# Fitting a helical minibinder to an AbrB-family domain

The target, a looped-hinge helix DNA-binding domain protein of the AbrB family from Bacillaceae, poses a problem of mixed chemistry. The site combines a lysine-rich stretch, a small hydrophobic patch and a pair of glutamates, and a 73-residue minibinder must accommodate them all. Every structure and binding outcome here is a computed prediction, not an assay result.

Target: MEQYKCKELNKSGIVILPKKWRDRFALKPGNLVDLEYDNSAIVIKKHMHETKNNSRVINEEGSVLLPMELRNLMGLTPQDEFCLYIDEDNERFIVKAN

Starting binder: SEEESEIMQDFIKLINDLIDDYQDERQDYLKKVKKSGGNNSKEIKKELIEIRQEFQQAAYNAYLRFIQAMQQQ

Backbone model:
């Protein structure tokens, strides 16, 4: 698992998924991703047919909304710093508060 | 207004993130070209143009969302 970059959370709560890795994971604008809180992080991965919790559409610019419920669990508010990690082996993104 | 300032700051942050993403893609492609010893300048130019056009499209979509948010104020 590799740290990609750390950034400040914007007011909208959206995060860009880096195109290199979205393409590798076959995630395109208009696709759904599943988001879950696990081990003090938000895990973002390709939507599975069975899961019903916290699914969001990838926006046309390649961003995704971090649900307010998950941000609250993590204690992440606008202008706080977060770091995005790439879990290449499991084809997922991981967001941690910095 | 404060709401308009926040919408603008969100847009600026989003654009900066898209620029970072574009720069990473461009650098990754150029590294691949260097490793392969590629010297097909026409194909390299075409690929760099496509990477830039994808960024321009994403930036335009971000701008449209910004305009929509400002109109709803």
């Amino acid at each position: 698992m590799e740290q990609y970059k750390c950034k400040e959370l914007n007011k909208s709560g959206i995060v860009i998924l880096p195109k290199k890795w979205r393409d590798r994971f076959a995630l395109k604008p208009g696709n759904l991703v599943d988001l879950e809180y696990d081990n003090s992080a938000i895990v973002i991965k390709k939507h599975m047919h069975e899961t019903k919790n916290n699914s969001r559409v990838i926006n046309e610019e390649g961003s995704v909304l971090l649900p307010m419920e998950l941000r609250n669990l993590m204690g992440l508010t606008p202008q706080d710093e977060f770091c995005l990690y790439i879990d290449e082996d499991n084809e997922r993104f991981i967001v941690k508060a910095n | 207004s404060e709401e308009e300032s926040e919408i603008m700051q969100d847009f600026i942050k989003l654009i900066n993130d898209l620029i970072d993403d574009y720069q990473d893609e461009r650098q990754d492609y150029l590294k691949k070209v260097k490793k392969s010893g590629g010297n097909n300048s026409k194909e390299i130019k075409k690929e760099l143009i496509e990477i830039r056009q994808e960024f321009q499209q994403a930036a335009y979509n971000a701008y449209l969302r910004f305009i929509q948010a400002m109109q709803q104020q």

Binder helix 1 runs along the lysines and lays L14 and L18 against target I16. Helix 2 faces target N59, E60 and E61. Each mutant is made from the baseline, the best design so far, and compared with it. Target residues are always labelled as such; all others are the binder's.

## D10Y, D17W and D20Q

Together, D10Y, D17W and D20Q send computed binding sharply down. In the baseline, D10 hydrogen-bonds to the target's K11–S12 loop, while D17 and D20 form salt bridges with target K7. The mutant cannot be placed reliably. Lost charge and added bulk on helix 1 are both plausible causes.

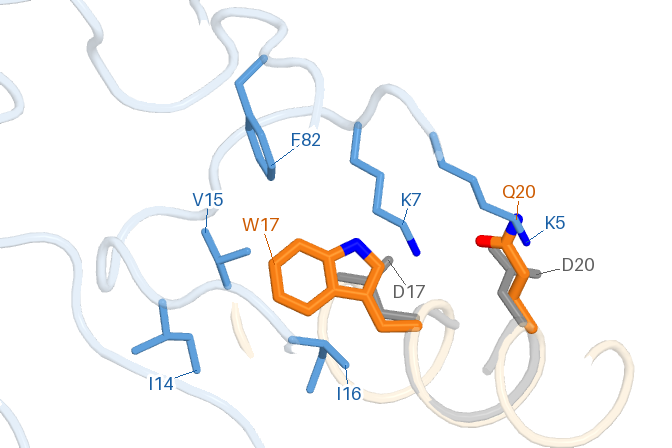
D17W and D20Q overlaid on the baseline pose near target K5, K7 and I16, with old side chains gray, new ones orange and target residues blue. In every panel, a dashed line is a polar contact in that particular model; the text counts only contacts that most of the models share.

## Q57R

Q57R, on helix 2, is predicted to improve binding. The glutamine has no stable partner, whereas arginine forms a salt bridge with target E60 and hydrogen-bonds to its backbone. A long, positive side chain appears to suit this acidic loop, even though E54 loses its salt bridge to target K19. This mutant becomes the baseline.

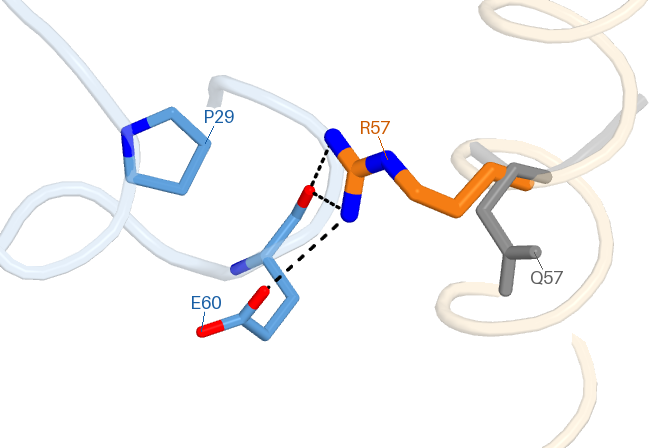
Q57R with target P29 and E60.

## K13S and A62L

With K13S and A62L, computed binding is about the same. Serine gives up the lysine's salt bridge to target E8 and only grazes target N10, suggesting that this bridge is dispensable. Position 62 just brushes target E61 as either alanine or leucine. The baseline stands.

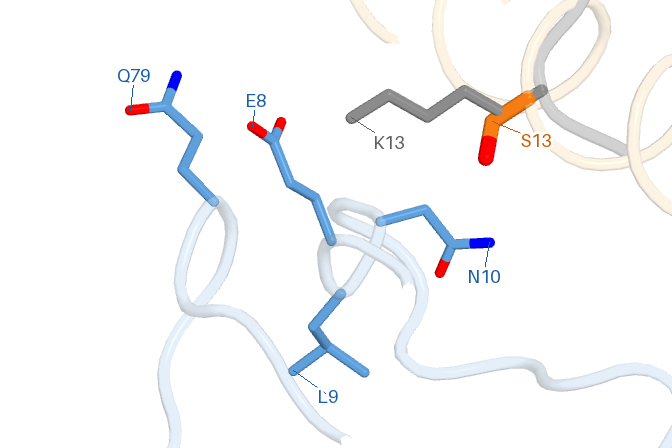
K13S with target E8, L9, N10 and Q79.

## E25K

E25K makes a far poorer predicted binder. The baseline glutamate on helix 1 pairs with target K19, although it also lies near the like-charged target D23. The lysine mutant has no dependable placement, probably because it brings positive charge toward target K19 and K20.

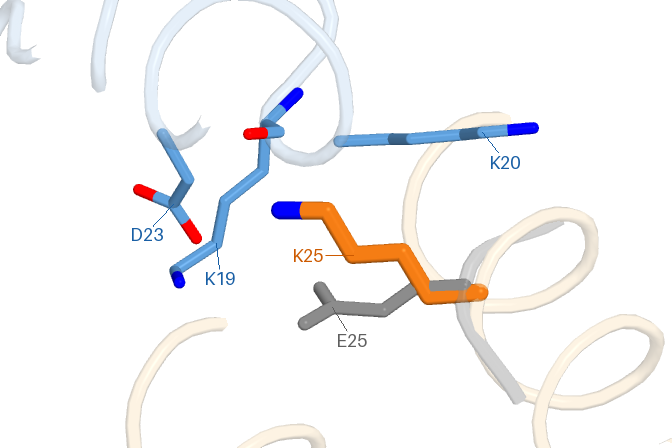
E25K overlaid on the baseline pose beside target K19, K20 and D23.

## K13H and D20E

Combining K13H with D20E is predicted to impair binding. Histidine trades the salt bridge to target E8 for a backbone hydrogen bond, while E20 keeps the bridges to target K5 and K7. Elsewhere, L18 loses contact with target E61 and E25 loses its bridge to target K19. The cost cannot be assigned to either mutation.

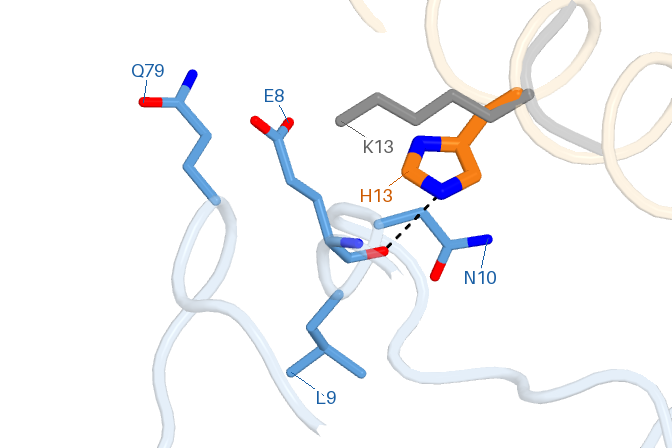
K13H with target E8, L9, N10 and Q79.

## R65F

Computed binding falls steeply with R65F. This helix 2 arginine rests against target N59 and forms a salt bridge with target E61. Phenylalanine cannot pair with a carboxylate, which likely explains why no convincing complex emerges.

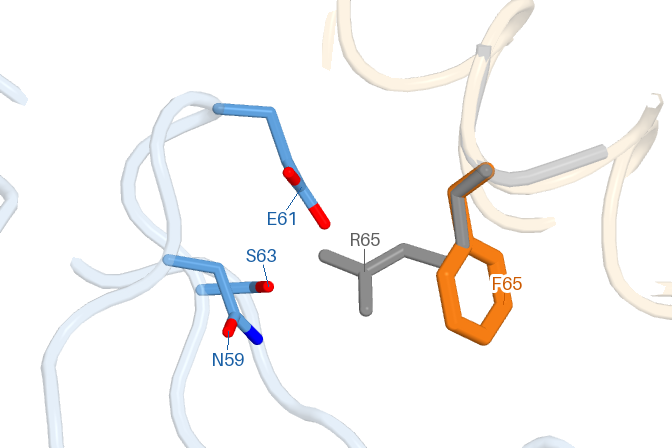
R65F with target N59, E61 and S63.

## K13L, D17E and R65Y

The mutant carrying K13L, D17E and R65Y is a much poorer predicted binder. It removes the charges that pair with target E8 and E61 and lengthens the acid facing target K7. Its position on the target is uncertain. Another aromatic at 65 is suspect, but the other mutations may contribute.

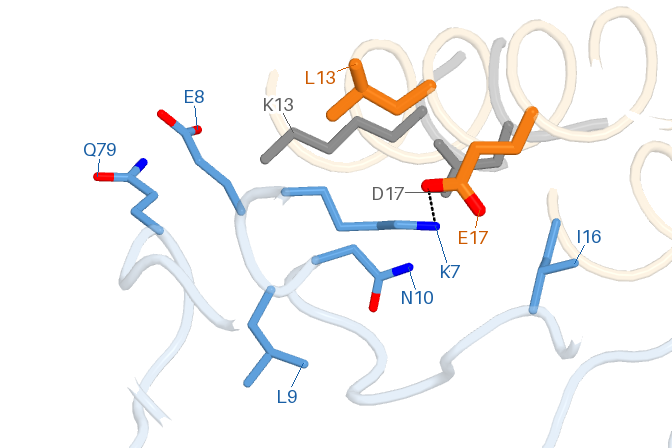
D17E and K13L near target K7, E8, N10 and I16.

## K13S, D20E and N61Y

K13S, D20E and N61Y leave computed binding essentially unchanged. Serine again forgoes target E8, and E20 bridges to target K5 but no longer to K7. Tyrosine lies against target E60, as asparagine did. D21 gains a salt bridge with target R22, so gains and losses may cancel. Q57R remains the only mutation kept.

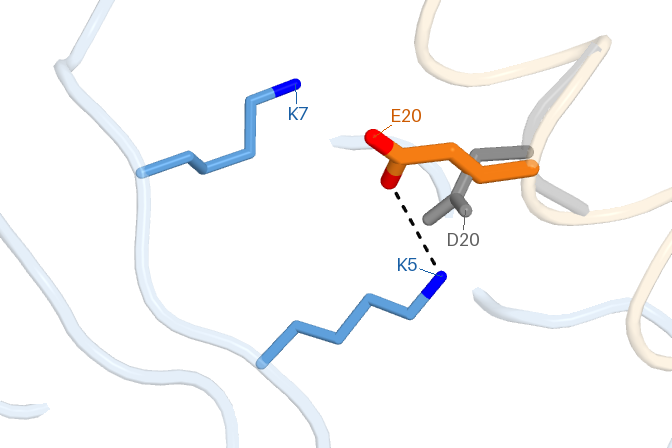
D20E with target K5 and K7.

## L18P and E54D

L18P with E54D is predicted to impair binding severely. In the baseline, L18 sits against target I16 and E61, and E54 against target K19. The mutant yields no trustworthy arrangement. Proline is the likelier cause, since it both shrinks a hydrophobic contact and interrupts a helix's backbone hydrogen bonds.

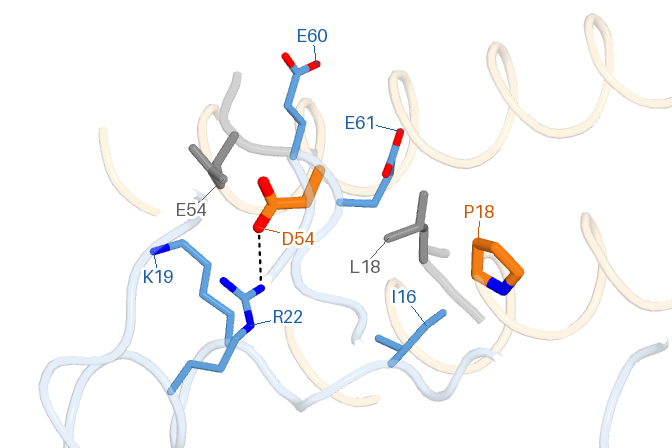
L18P and E54D near target I16, K19, R22, E60 and E61.

## E6D, K13S and N61Y

Computed binding goes up with E6D, K13S and N61Y. Where E6 only skims target K11, the shorter aspartate settles against it in a salt bridge. S13 and Y61 behave as before, and D20 loses its bridge to target K7. The earlier neutral mutant shared K13S and N61Y, which points to E6D, but it also carried D20E, so the comparison is imperfect. All three mutations enter the baseline.

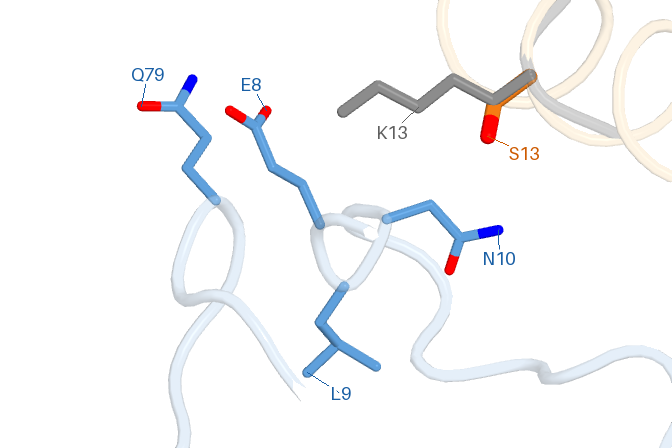
K13S with target E8, L9, N10 and Q79.

## D17S, E25D and R65K

D17S, E25D and R65K give a poorer predicted binder. Serine reduces the salt bridge with target K7 to a hydrogen bond, and D25 scarcely reaches target K19. Lysine at 65 keeps the bridge to target E61 but loses contact with target N59. Each side chain is shorter or smaller, so lost reach may add to the lost charge. None is kept.

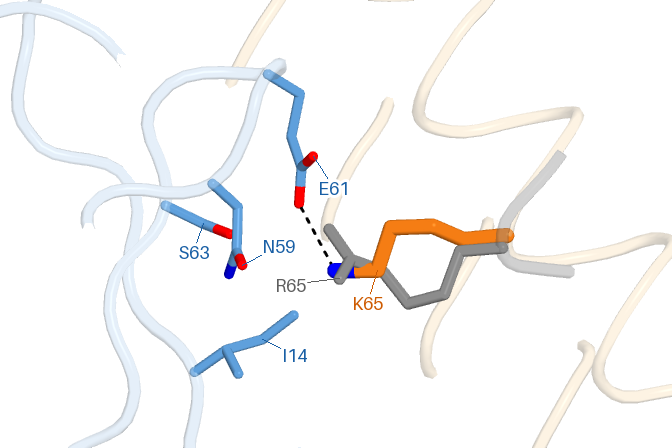
R65K with target I14, N59, E61 and S63.

## D10F, L14S and D20L

With D10F, L14S and D20L, computed binding drops far below the baseline. Phenylalanine cannot make D10's hydrogen bonds to the target's K11–S12 loop, serine offers little of L14's cover for target I14 and I16, and leucine cannot pair with target K5. No reliable complex is found, and any of these mismatches could be responsible.

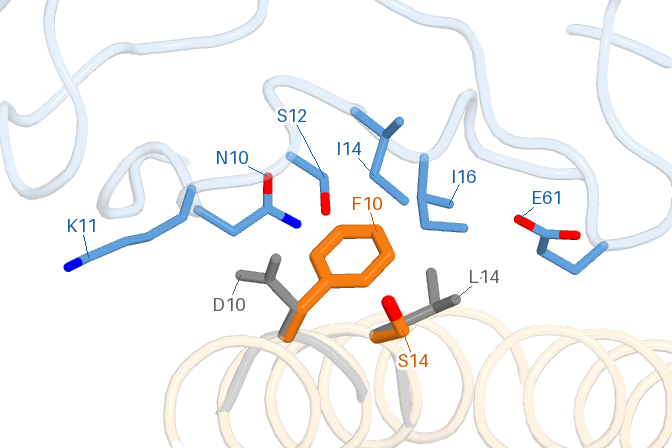
D10F and L14S overlaid on the baseline pose near target N10, K11, S12, I14 and I16.

## D17V and D20E

The pair D17V and D20E is predicted to impair binding greatly, leaving the binder's placement unresolved. D20E preserves the charge facing target K5 and has already appeared in a neutral mutant. Suspicion therefore falls on valine, which cannot form D17's salt bridge with target K7 and is a weak helix former.

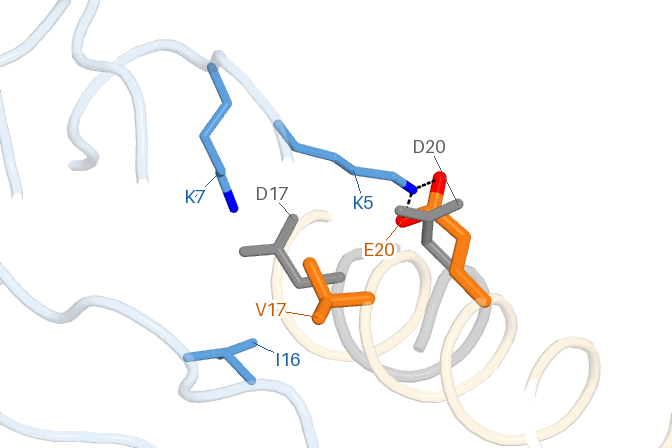
D17V and D20E with target K5, K7 and I16.

## D10F, L18F and E54Q

A far poorer predicted binder results from D10F, L18F and E54Q. The mutant again replaces D10's loop hydrogen bonds with a ring, enlarges the residue against target I16 and neutralizes the one beside target K19. It has no credible docked position. Every aromatic tried at 10 accompanies a steep loss, though never as the sole mutation.

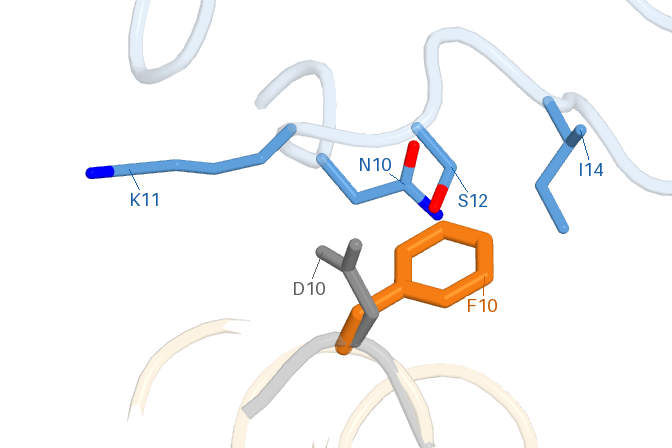
D10F overlaid on the baseline pose beside target N10, K11, S12 and I14.

## D17E

On its own, D17E sends computed binding down by a large margin. Glutamate still bridges to target K7 and touches target I16, so its own contacts do not explain the loss. However, L18 loses contact with target E61, and D21 with target P18. The extra methylene may nudge helix 1 out of place, suggesting that size matters here as well as charge.

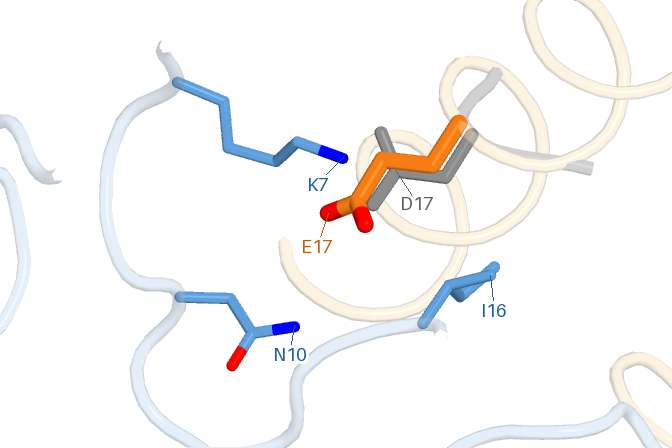
D17E with target K7, N10 and I16.

## Q9K, E25V and E54N

Q9K, E25V and E54N together make a better predicted binder. Position 9 has no lasting target contact before or after, and N54 lies against target K19 as glutamate did. Valine only grazes target K19 and K20, but removes a negative charge near target D23. Relief of that repulsion may help, and a neutral residue avoids the positive charge that E25K introduced. No single mutation can be credited, and all three are carried forward.

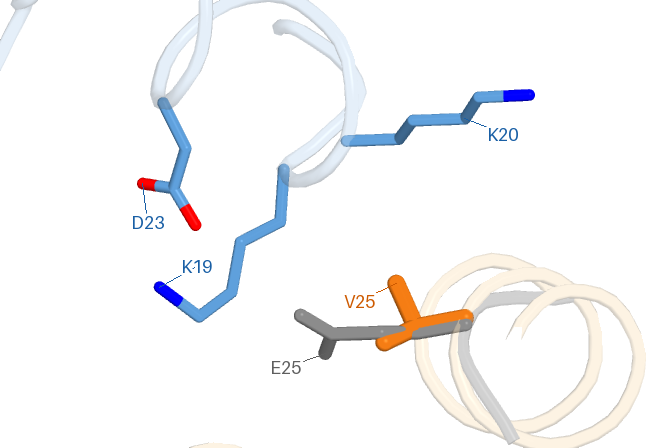
E25V with target K19, K20 and D23.

## Q53K and A62L

Adding Q53K and A62L, both on helix 2, is predicted to improve binding. Position 53 makes no persistent target contact either way, and L62 gains only a glancing one with target E61. Elsewhere, D10 meets target N10, D21 bridges to target R22 and V25 settles against target K19, while L14 loses target E61. The benefit may be indirect, since the mutated residues' contacts hardly explain it. This mutant is the new baseline.

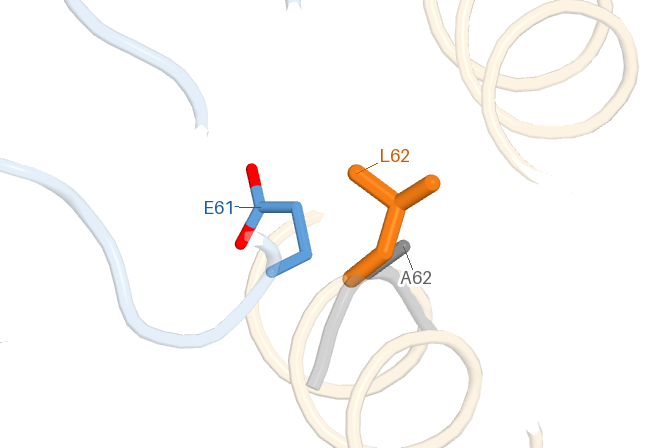
A62L with target E61.

## I67L

I67L makes no appreciable difference to computed binding. Neither side chain at this helix 2 position engages the target, and the two are similar in size and hydrophobicity. The mutation is not kept.

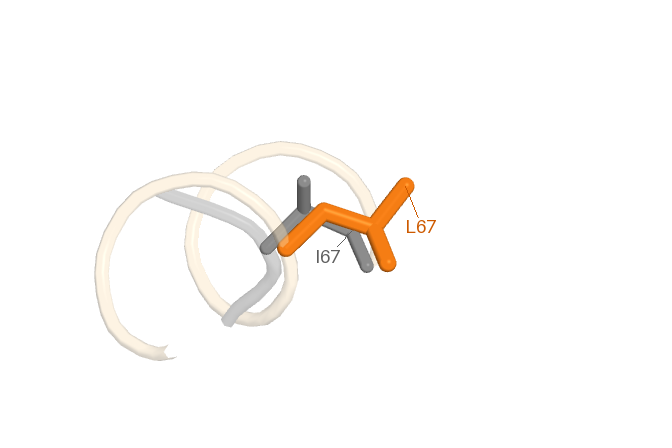
I67L, with no target residue near enough to be drawn.

## The resulting design

The best design carries E6D, Q9K, K13S, E25V, Q53K, E54N, Q57R, N61Y and A62L. It is a far better predicted binder than the starting sequence, and its interface is modelled with confidence.

Final binder: SEEESDIMKDFISLINDLIDDYQDVRQDYLKKVKKSGGNNSKEIKKELIEIRKNFQRAAYYLYLRFIQAMQQQ

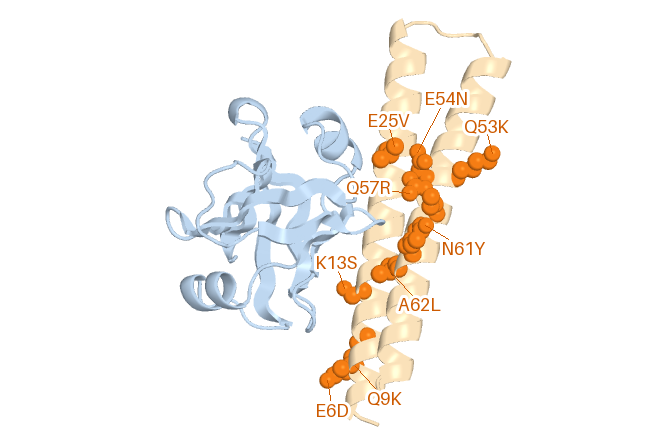
The final complex, with the target pale blue, the binder pale orange and side chains that differ from the start as orange spheres.

## What this target wants from a binder

The predictions favor an acidic face on helix 1. D6 pairs with target K11, D10 hydrogen-bonds to the target's K11–S12 backbone, and D17 pairs with target K7. Aspartate looks especially important at 17, where even glutamate sharply lowers computed binding. D21, D24 and D28 reach target R22, K5 and K20 respectively, although they were never mutated.

Among these acids, L14 and L18 cover the hydrophobic patch at target I14 and I16. Leucine is the safest choice at both, with the caveat that replacements were tried only in combination.

On helix 2, the predictions favor arginines at 57 and 65, pairing with target E60 and E61. The edges are more forgiving: serine serves at 13, tyrosine at 61, and neutral residues at 25 and 54 beside target K19.

The models argue against lysine at 25, aromatics at 65 and any of the tested replacements at 17. With less certainty, they also disfavor aromatics at 10 and proline at 18.